Scientist: The target is a ferrous iron transporter FeoA-like domain-containing protein from an unclassified Helicobacter, possibly one domain of it: MTLINAVHGKYYKIDKIDTKNQELINRFMSLGVYEGTVVTPAFETSLKQTYSVYIDGMQVALRRSEAKIIYIEEVVGEAVDNA

The starting nanobody, numbered sequentially, is: QVQLQESGGGLVQAGGSLRLSCVASGRGASTDNLVWFRQAPGKERKFVAAIFRRGTYYAESVKGRFTISRDNAKNTVHLQMNSLKPEDTAVYYCHSPIPEERRGYWGKGTQVTVSS

The two are predicted to dock like this:
Amino acid sequence: MTLINAVHGKYYKIDKIDTKNQELINRFMSLGVYEGTVVTPAFETSLKQTYSVYIDGMQVALRRSEAKIIYIEEVVGEAVDNA
Amino acid sequence: QVQLQESGGGLVQAGGSLRLSCVASGRGASTDNLVWFRQAPGKERKFVAAIFRRGTYYAESVKGRFTISRDNAKNTVHLQMNSLKPEDTAVYYCHSPIPEERRGYWGKGTQVTVSS
Repeated sequence: MTLINAVHGKYYKIDKIDTKNQELINRFMSLGVYEGTVVTPAFETSLKQTYSVYIDGMQVALRRSEAKIIYIEEVVGEAVDNA
Repeated sequence: QVQLQESGGGLVQAGGSLRLSCVASGRGASTDNLVWFRQAPGKERKFVAAIFRRGTYYAESVKGRFTISRDNAKNTVHLQMNSLKPEDTAVYYCHSPIPEERRGYWGKGTQVTVSS
């Protein structure tokens, strides 16, 4: 599934980002969007063209075209904190 | 807990080189996925280089000058920075998105200052 299918109130781990576009990769890396990152939707509803997520406590806004290529896996159970 | 510690920063003349290190330690520490960022005064944090199991990635501004590598025996990732420019002056941070954590870990940063 991709980030456009993410459900508010759930946590997801980014599995892969399906692009070879270097400019998009650089943008994603700068936003903290990359393999292994845990994300959660910021709002229950969103505009069809914009997806807002939280990464490391910061809100990140993505276009639908960007969210469509970010593959995610639901985090089953509660993730271990770095206490 | 996982801890990331950067080292190798300092003052260097333009055209010089520095080698940064990021050591991962603690329970569950891994260098499988590790990303270098930098933040210059008054600017946003920017991506520099990343090393993942699937490959390495570089920001266009550092491609050909910086090399990221992993030393699994020491649980360390290095960033070799050659042909340094004043524009490379920043605090350099490493970040690890460890799979079992909801959020990753950040190092405290190491200052790199490139003088003309």

Colleague: All structures and binding outcomes here are computed, not measured.

Scientist: Would the p.Pro97Tyr variant outcompete the starting nanobody?

Colleague: Yes, it is predicted to win by a wide margin. In CDR3, proline lies against the target's Tyr34 and Gly36. Tyrosine keeps both, reaches Thr37 and Val38, and hydrogen-bonds with Tyr34 and the Val38 backbone. Its larger ring and added hydrogen-bonding groups probably outweigh a lost salt bridge between binder Arg54 and target Glu35. This becomes the current lead.

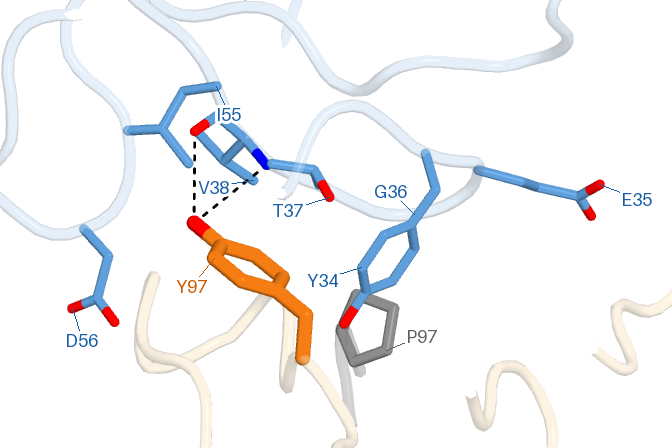
p.Pro97Tyr near target Tyr34, Thr37 and Val38, with the old side chain gray, the new orange and target residues blue. Dashes in these pictures mark polar contacts in a single prediction; the text counts only contacts that most of the models share.

Scientist: Would swapping the current lead for p.Tyr58Phe/p.Pro99Phe/p.Arg102Phe improve our hit?

Colleague: Yes, a predicted improvement, so all three carry forward. In CDR2, either residue at 58 only grazes target Gln22. In CDR3, Phe99 keeps target Lys13 and trades Gly36 for Val38 and Val75. Phe102 keeps Tyr11 and Val38 but forfeits arginine's salt bridge to Asp81. Binder Arg54 regains its Glu35 bridge, while Tyr97 leaves Gly36. Rings plausibly suit this hydrophobic patch, though this step cannot apportion credit.

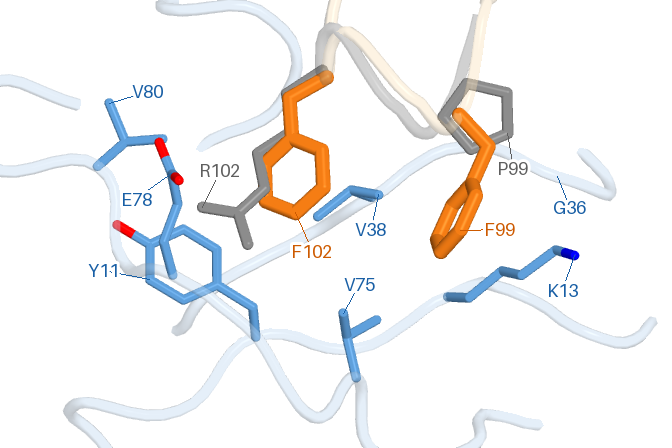
p.Pro99Phe/p.Arg102Phe beside target Tyr11, Lys13, Val38 and Val75.

Scientist: Your verdict on p.Arg53Ser/p.Ser96Phe/p.Arg103Lys: tighter, looser or the same?

Colleague: Much looser, as modelled. Position 53 in CDR2 loses its backbone hydrogen bond to target Glu35. In CDR3, Phe96 loses serine's faint contact with target Tyr34, and 103 still just brushes Asp56. Binder Asn33 also leaves Tyr34, Tyr97 loses its bond to that residue, and Ala50 leaves target Met29. The damage looks distributed, with no single replacement clearly responsible.

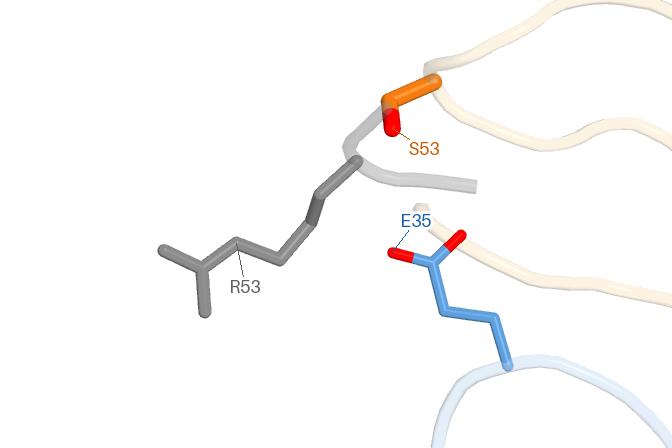
p.Arg53Ser beside target Glu35.

Scientist: Would p.Tyr97Met/p.Phe99Pro/p.Phe102Tyr strengthen the grip?

Colleague: No, the predicted grip weakens sharply. Met97 retains target Tyr34 and Thr37 but loses Asp56 and Val38, including the hydrogen bond to the latter. Pro99 gives up Val38 and Val75 for Gly36, while Tyr102 keeps phenylalanine's partners. Removing two rings from around Val38 is a likely explanation.

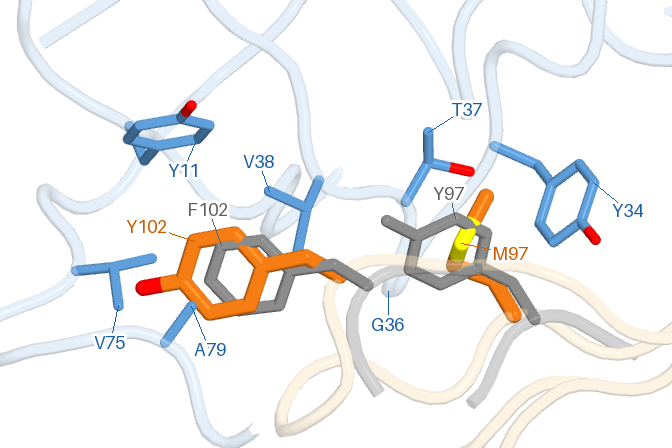
p.Tyr97Met/p.Phe102Tyr near target Tyr11, Tyr34 and Val38.

Scientist: Would p.Phe102Met/p.Arg103Trp/p.Gly104Asp outcompete the current lead?

Colleague: No, it would plausibly lose badly, and no reliable binding arrangement emerges. In the current lead, Phe102 covers target Tyr11 and Val38, Arg103 skims Asp56, and Gly104's backbone hydrogen-bonds to Asp56. An aspartate at 104 might repel that acid, but the three effects are inseparable.

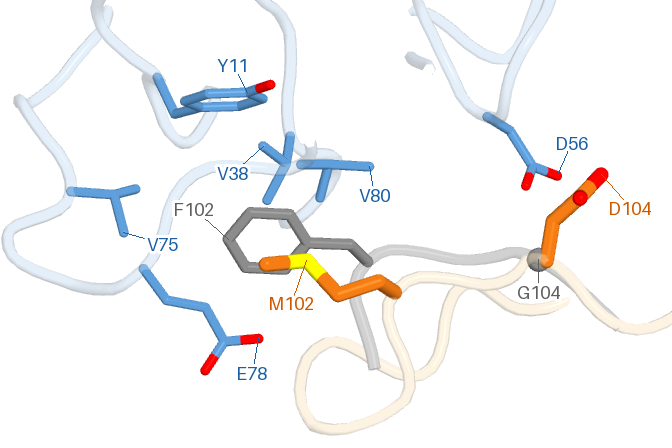
p.Phe102Met/p.Gly104Asp overlaid on the earlier pose, near target Tyr11, Val38 and Asp56.

Scientist: Would switching to p.Ser96Gly improve our hit?

Colleague: No, a predicted setback. Either residue hardly meets target Tyr34, yet binder Asn33 and Tyr97 both lose hold of it, even as Phe99 gains target Ala79. Glycine's flexibility may unsettle the loop that positions Tyr97.

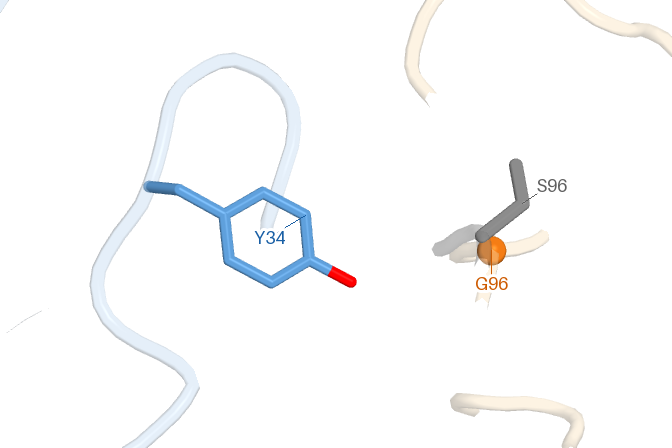
p.Ser96Gly beside target Tyr34.

Scientist: Is p.Arg53His tighter, looser or the same?

Colleague: About the same in the prediction, so Arg53 stays. Its backbone hydrogen bond to target Glu35 fades to a glancing contact, while binder Phe99 picks up target Ala79. That bond seems dispensable.

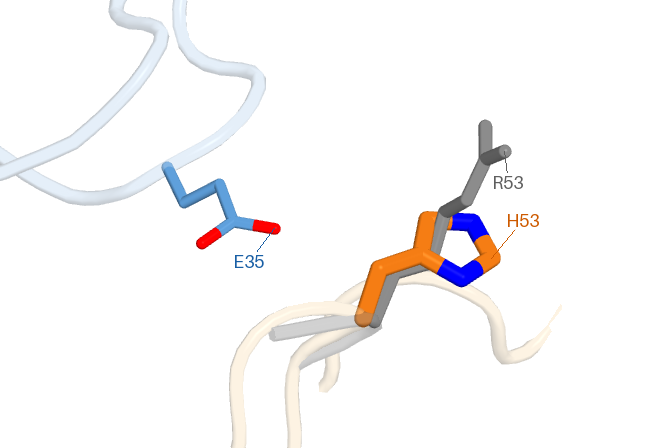
p.Arg53His beside target Glu35.

Scientist: Would p.Arg54Asn strengthen the hold on the target?

Colleague: No, the modelled hold is far weaker. This CDR2 arginine forms salt bridges with target Asp15 and Glu35, hydrogen-bonds to the Asp15 backbone and rests against Lys16. Short, neutral asparagine keeps none of this, suggesting that reach and positive charge matter here. Binder Phe102 gains target Ala79 without making up the loss.

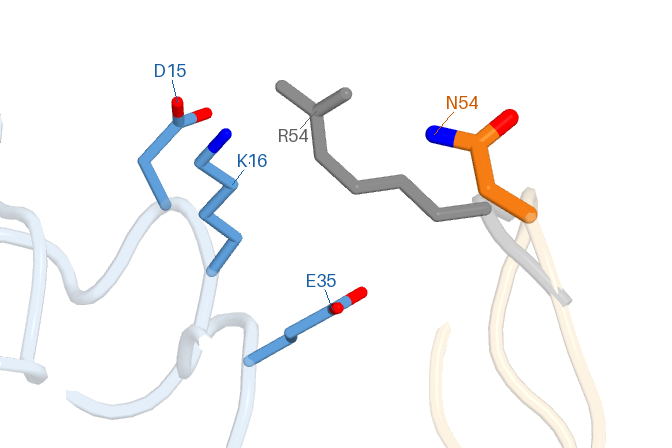
p.Arg54Asn near target Asp15, Lys16 and Glu35.

Scientist: Could p.Phe52Met/p.Tyr97Pro/p.Gly104Glu outcompete the current lead?

Colleague: No, it is expected to fall far behind, with no dependable placement on the target. It removes the CDR2 ring lying against target Met29, Tyr34 and Glu35, removes Tyr97's hydrogen bonds, and puts an acid where the binder meets target Asp56. Any of these could contribute.

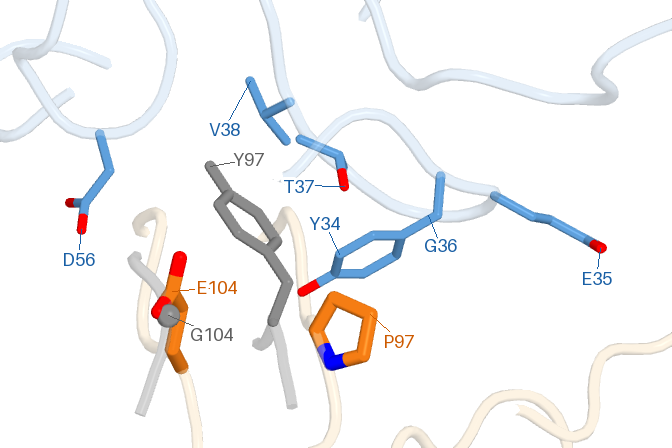
p.Tyr97Pro/p.Gly104Glu near target Tyr34, Val38 and Asp56.

Scientist: Would adopting p.Gly28Thr improve our hit?

Colleague: Yes, a computed improvement, and it becomes the current lead. Neither residue at this CDR1 position makes lasting contact with the target, although binder Phe99 and Phe102 both gain target Ala79. Threonine may stiffen its loop, but the contacts don't really explain the result.

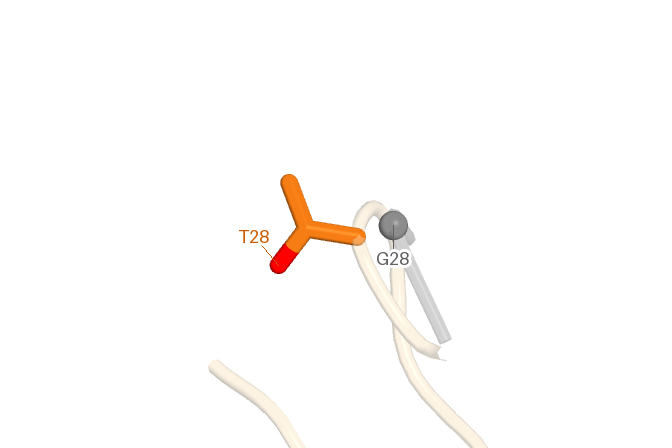
p.Gly28Thr, with no target residue close enough to draw.

Scientist: What is the verdict on p.Ala50Met?

Colleague: Predicted binding is far looser, and the complex cannot be modelled with confidence. Ala50 in CDR2 touches target Met29, which the binder's Phe37, Phe47, Phe52 and Tyr57 also surround. A longer side chain probably takes space that Met29 needs.

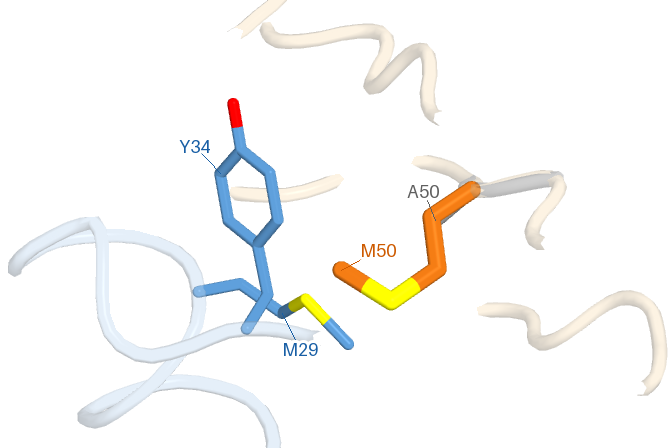
p.Ala50Met overlaid on the earlier pose, near target Met29 and Tyr34.

Scientist: Would p.Tyr57Thr strengthen the grip?

Colleague: No, it greatly weakens the predicted grip. This CDR2 tyrosine spans Ile25 and Met29 on a target helix, whereas threonine reaches only Ile25. Binder Arg54 also loses its packing against target Glu35. A broad ring seems necessary to cover both hydrophobic helix residues.

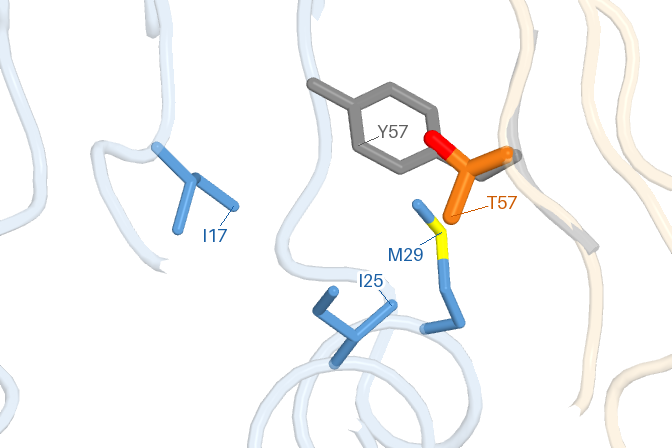
p.Tyr57Thr near target Ile25 and Met29.

Scientist: Would the p.Arg53Lys variant outcompete the current lead?

Colleague: Plausibly not; they look evenly matched, so Arg53 remains. Its now marginal contact with target Glu35 becomes a backbone hydrogen bond with lysine, and binder Arg54 gains target Lys16. As with histidine, that bond appears to make little difference.

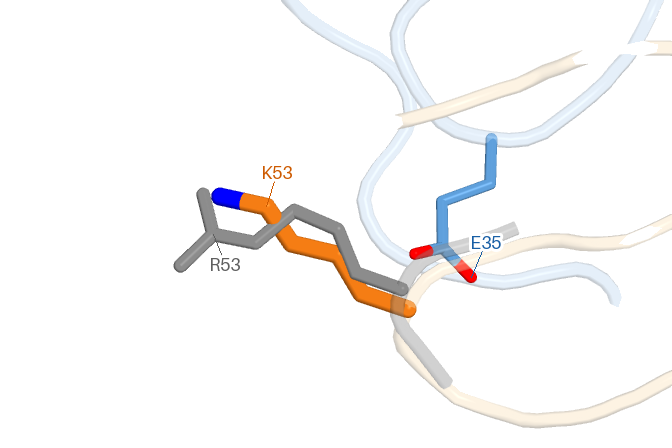
p.Arg53Lys beside target Glu35.

Scientist: Would moving to p.Phe52Tyr improve our hit?

Colleague: No, a major predicted setback, leaving no convincing bound arrangement. Phe52 nestles against target Met29, Tyr34 and Glu35. Tyrosine adds only a hydroxyl, which may clash or be buried without a hydrogen-bond partner.

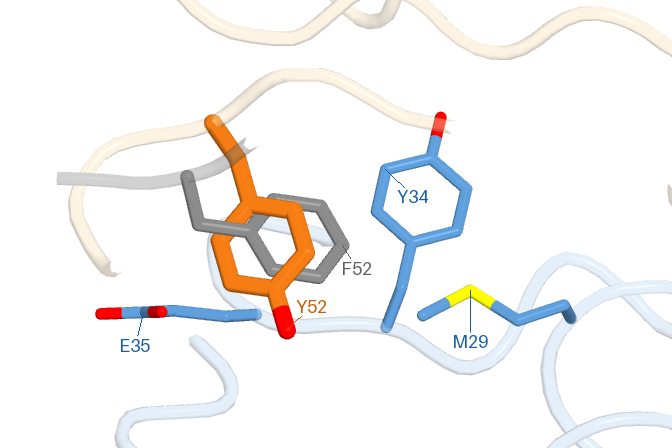
p.Phe52Tyr near target Met29, Tyr34 and Glu35.

Scientist: Tighter, looser or the same for p.Tyr97Pro/p.Phe99Pro/p.Phe102Arg?

Colleague: Far looser, by prediction. These restore the starting CDR3. Pro97 loses target Val38 and the hydrogen bond to Tyr34, Pro99 loses Val75 and Ala79, and Arg102 keeps Tyr11 but exchanges Val38, Ala79 and Ala83 for Gly77. Binder Phe37, Phe47 and Ala50 also shed contacts with the target helix, so the three rings together may help seat the whole nanobody.

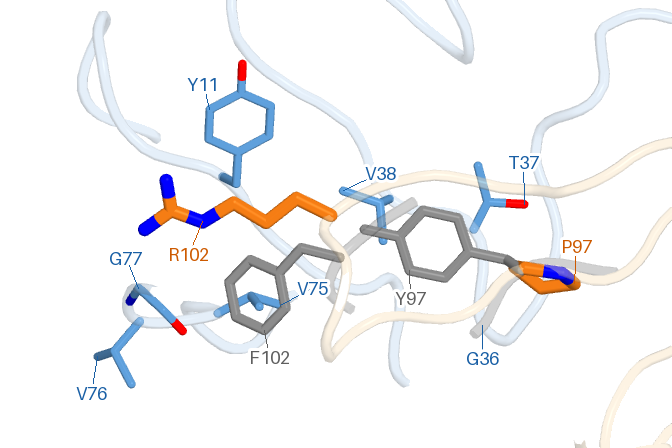
p.Tyr97Pro/p.Phe102Arg near target Tyr11, Val38 and Gly77, with the old binder overlaid on the new pose.

Scientist: Would p.Ala50Lys strengthen the hold?

Colleague: No, the expected hold is much weaker, with no trustworthy docking. Where alanine fits against target Met29, lysine brings length and charge into hydrophobic surroundings. Since methionine also fares poorly, size is the likely common problem.

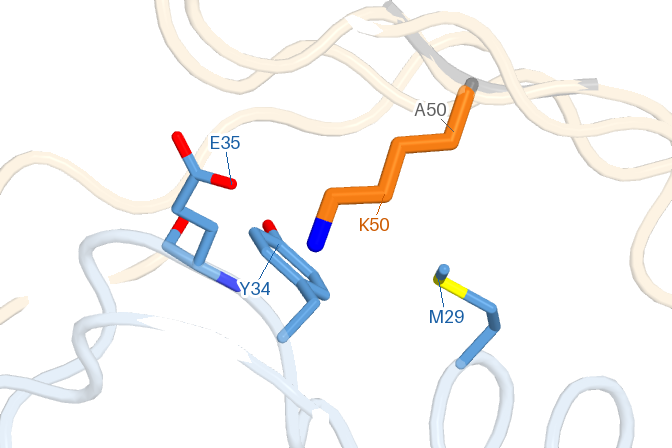
p.Ala50Lys overlaid on the earlier pose, near target Met29, Tyr34 and Glu35.

Scientist: Would p.Phe99Val outcompete the current lead?

Colleague: No, plausibly it would lose. Valine keeps target Lys13 and adds Gly36 but misses Val38, Val75 and Ala79, although binder Phe102 gains target Val80. Being hydrophobic is apparently insufficient without the ring's reach.

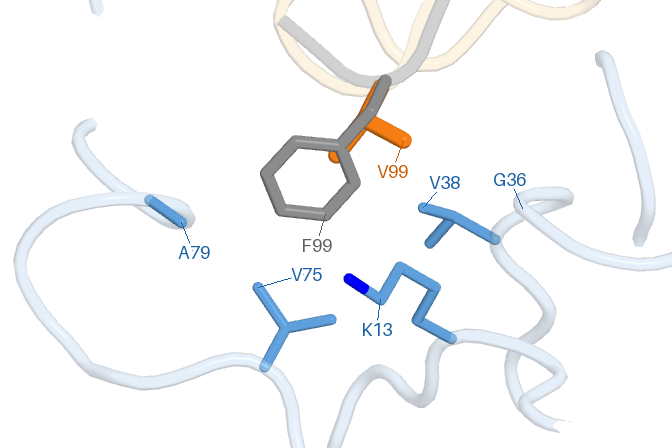
p.Phe99Val near target Lys13, Gly36, Val38, Val75 and Ala79.

Scientist: Which design comes out best overall?

Colleague: The one carrying p.Gly28Thr/p.Tyr58Phe/p.Pro97Tyr/p.Pro99Phe/p.Arg102Phe. It is predicted to bind far better than the start, with moderate confidence in its interface. Its sequence is: QVQLQESGGGLVQAGGSLRLSCVASGRTASTDNLVWFRQAPGKERKFVAAIFRRGTYFAESVKGRFTISRDNAKNTVHLQMNSLKPEDTAVYYCHSYIFEEFRGYWGKGTQVTVSS

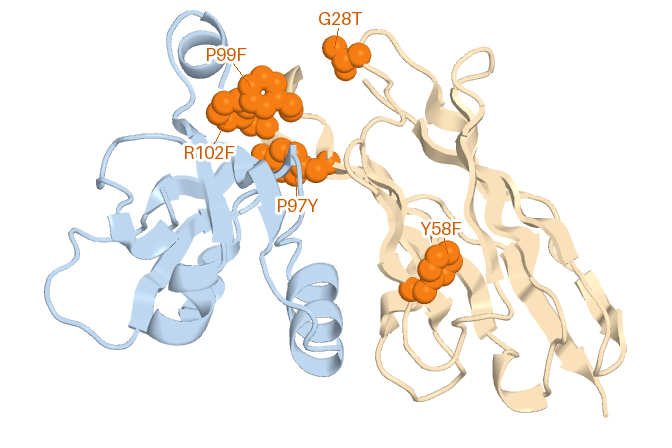
The final complex, target pale blue and binder pale orange, with side chains that differ from the start as orange spheres.

Scientist: So what does this target want from a binder?

Colleague: The predictions favor enclosing target Met29 with a small Ala50, an unmodified Phe52 ring and a broad Tyr57, alongside framework Phe37 and Phe47. They favor long, positive Arg54 by target Asp15 and Glu35. In CDR3, they favor Tyr97 for packing and hydrogen bonding along target Tyr34 to Val38, and Phe99 across Val38, Val75 and Ala79. Phe102 covers target Tyr11, though its benefit is never isolated.

Away from the main contacts, they prefer Thr28 and Ser96 to glycine, and position 53 tolerates histidine or lysine. They argue against bulk at 50, a hydroxyl at 52 and shorter side chains at 54, 57, 97 or 99. More tentatively, they discourage an acid at 104, facing target Asp56.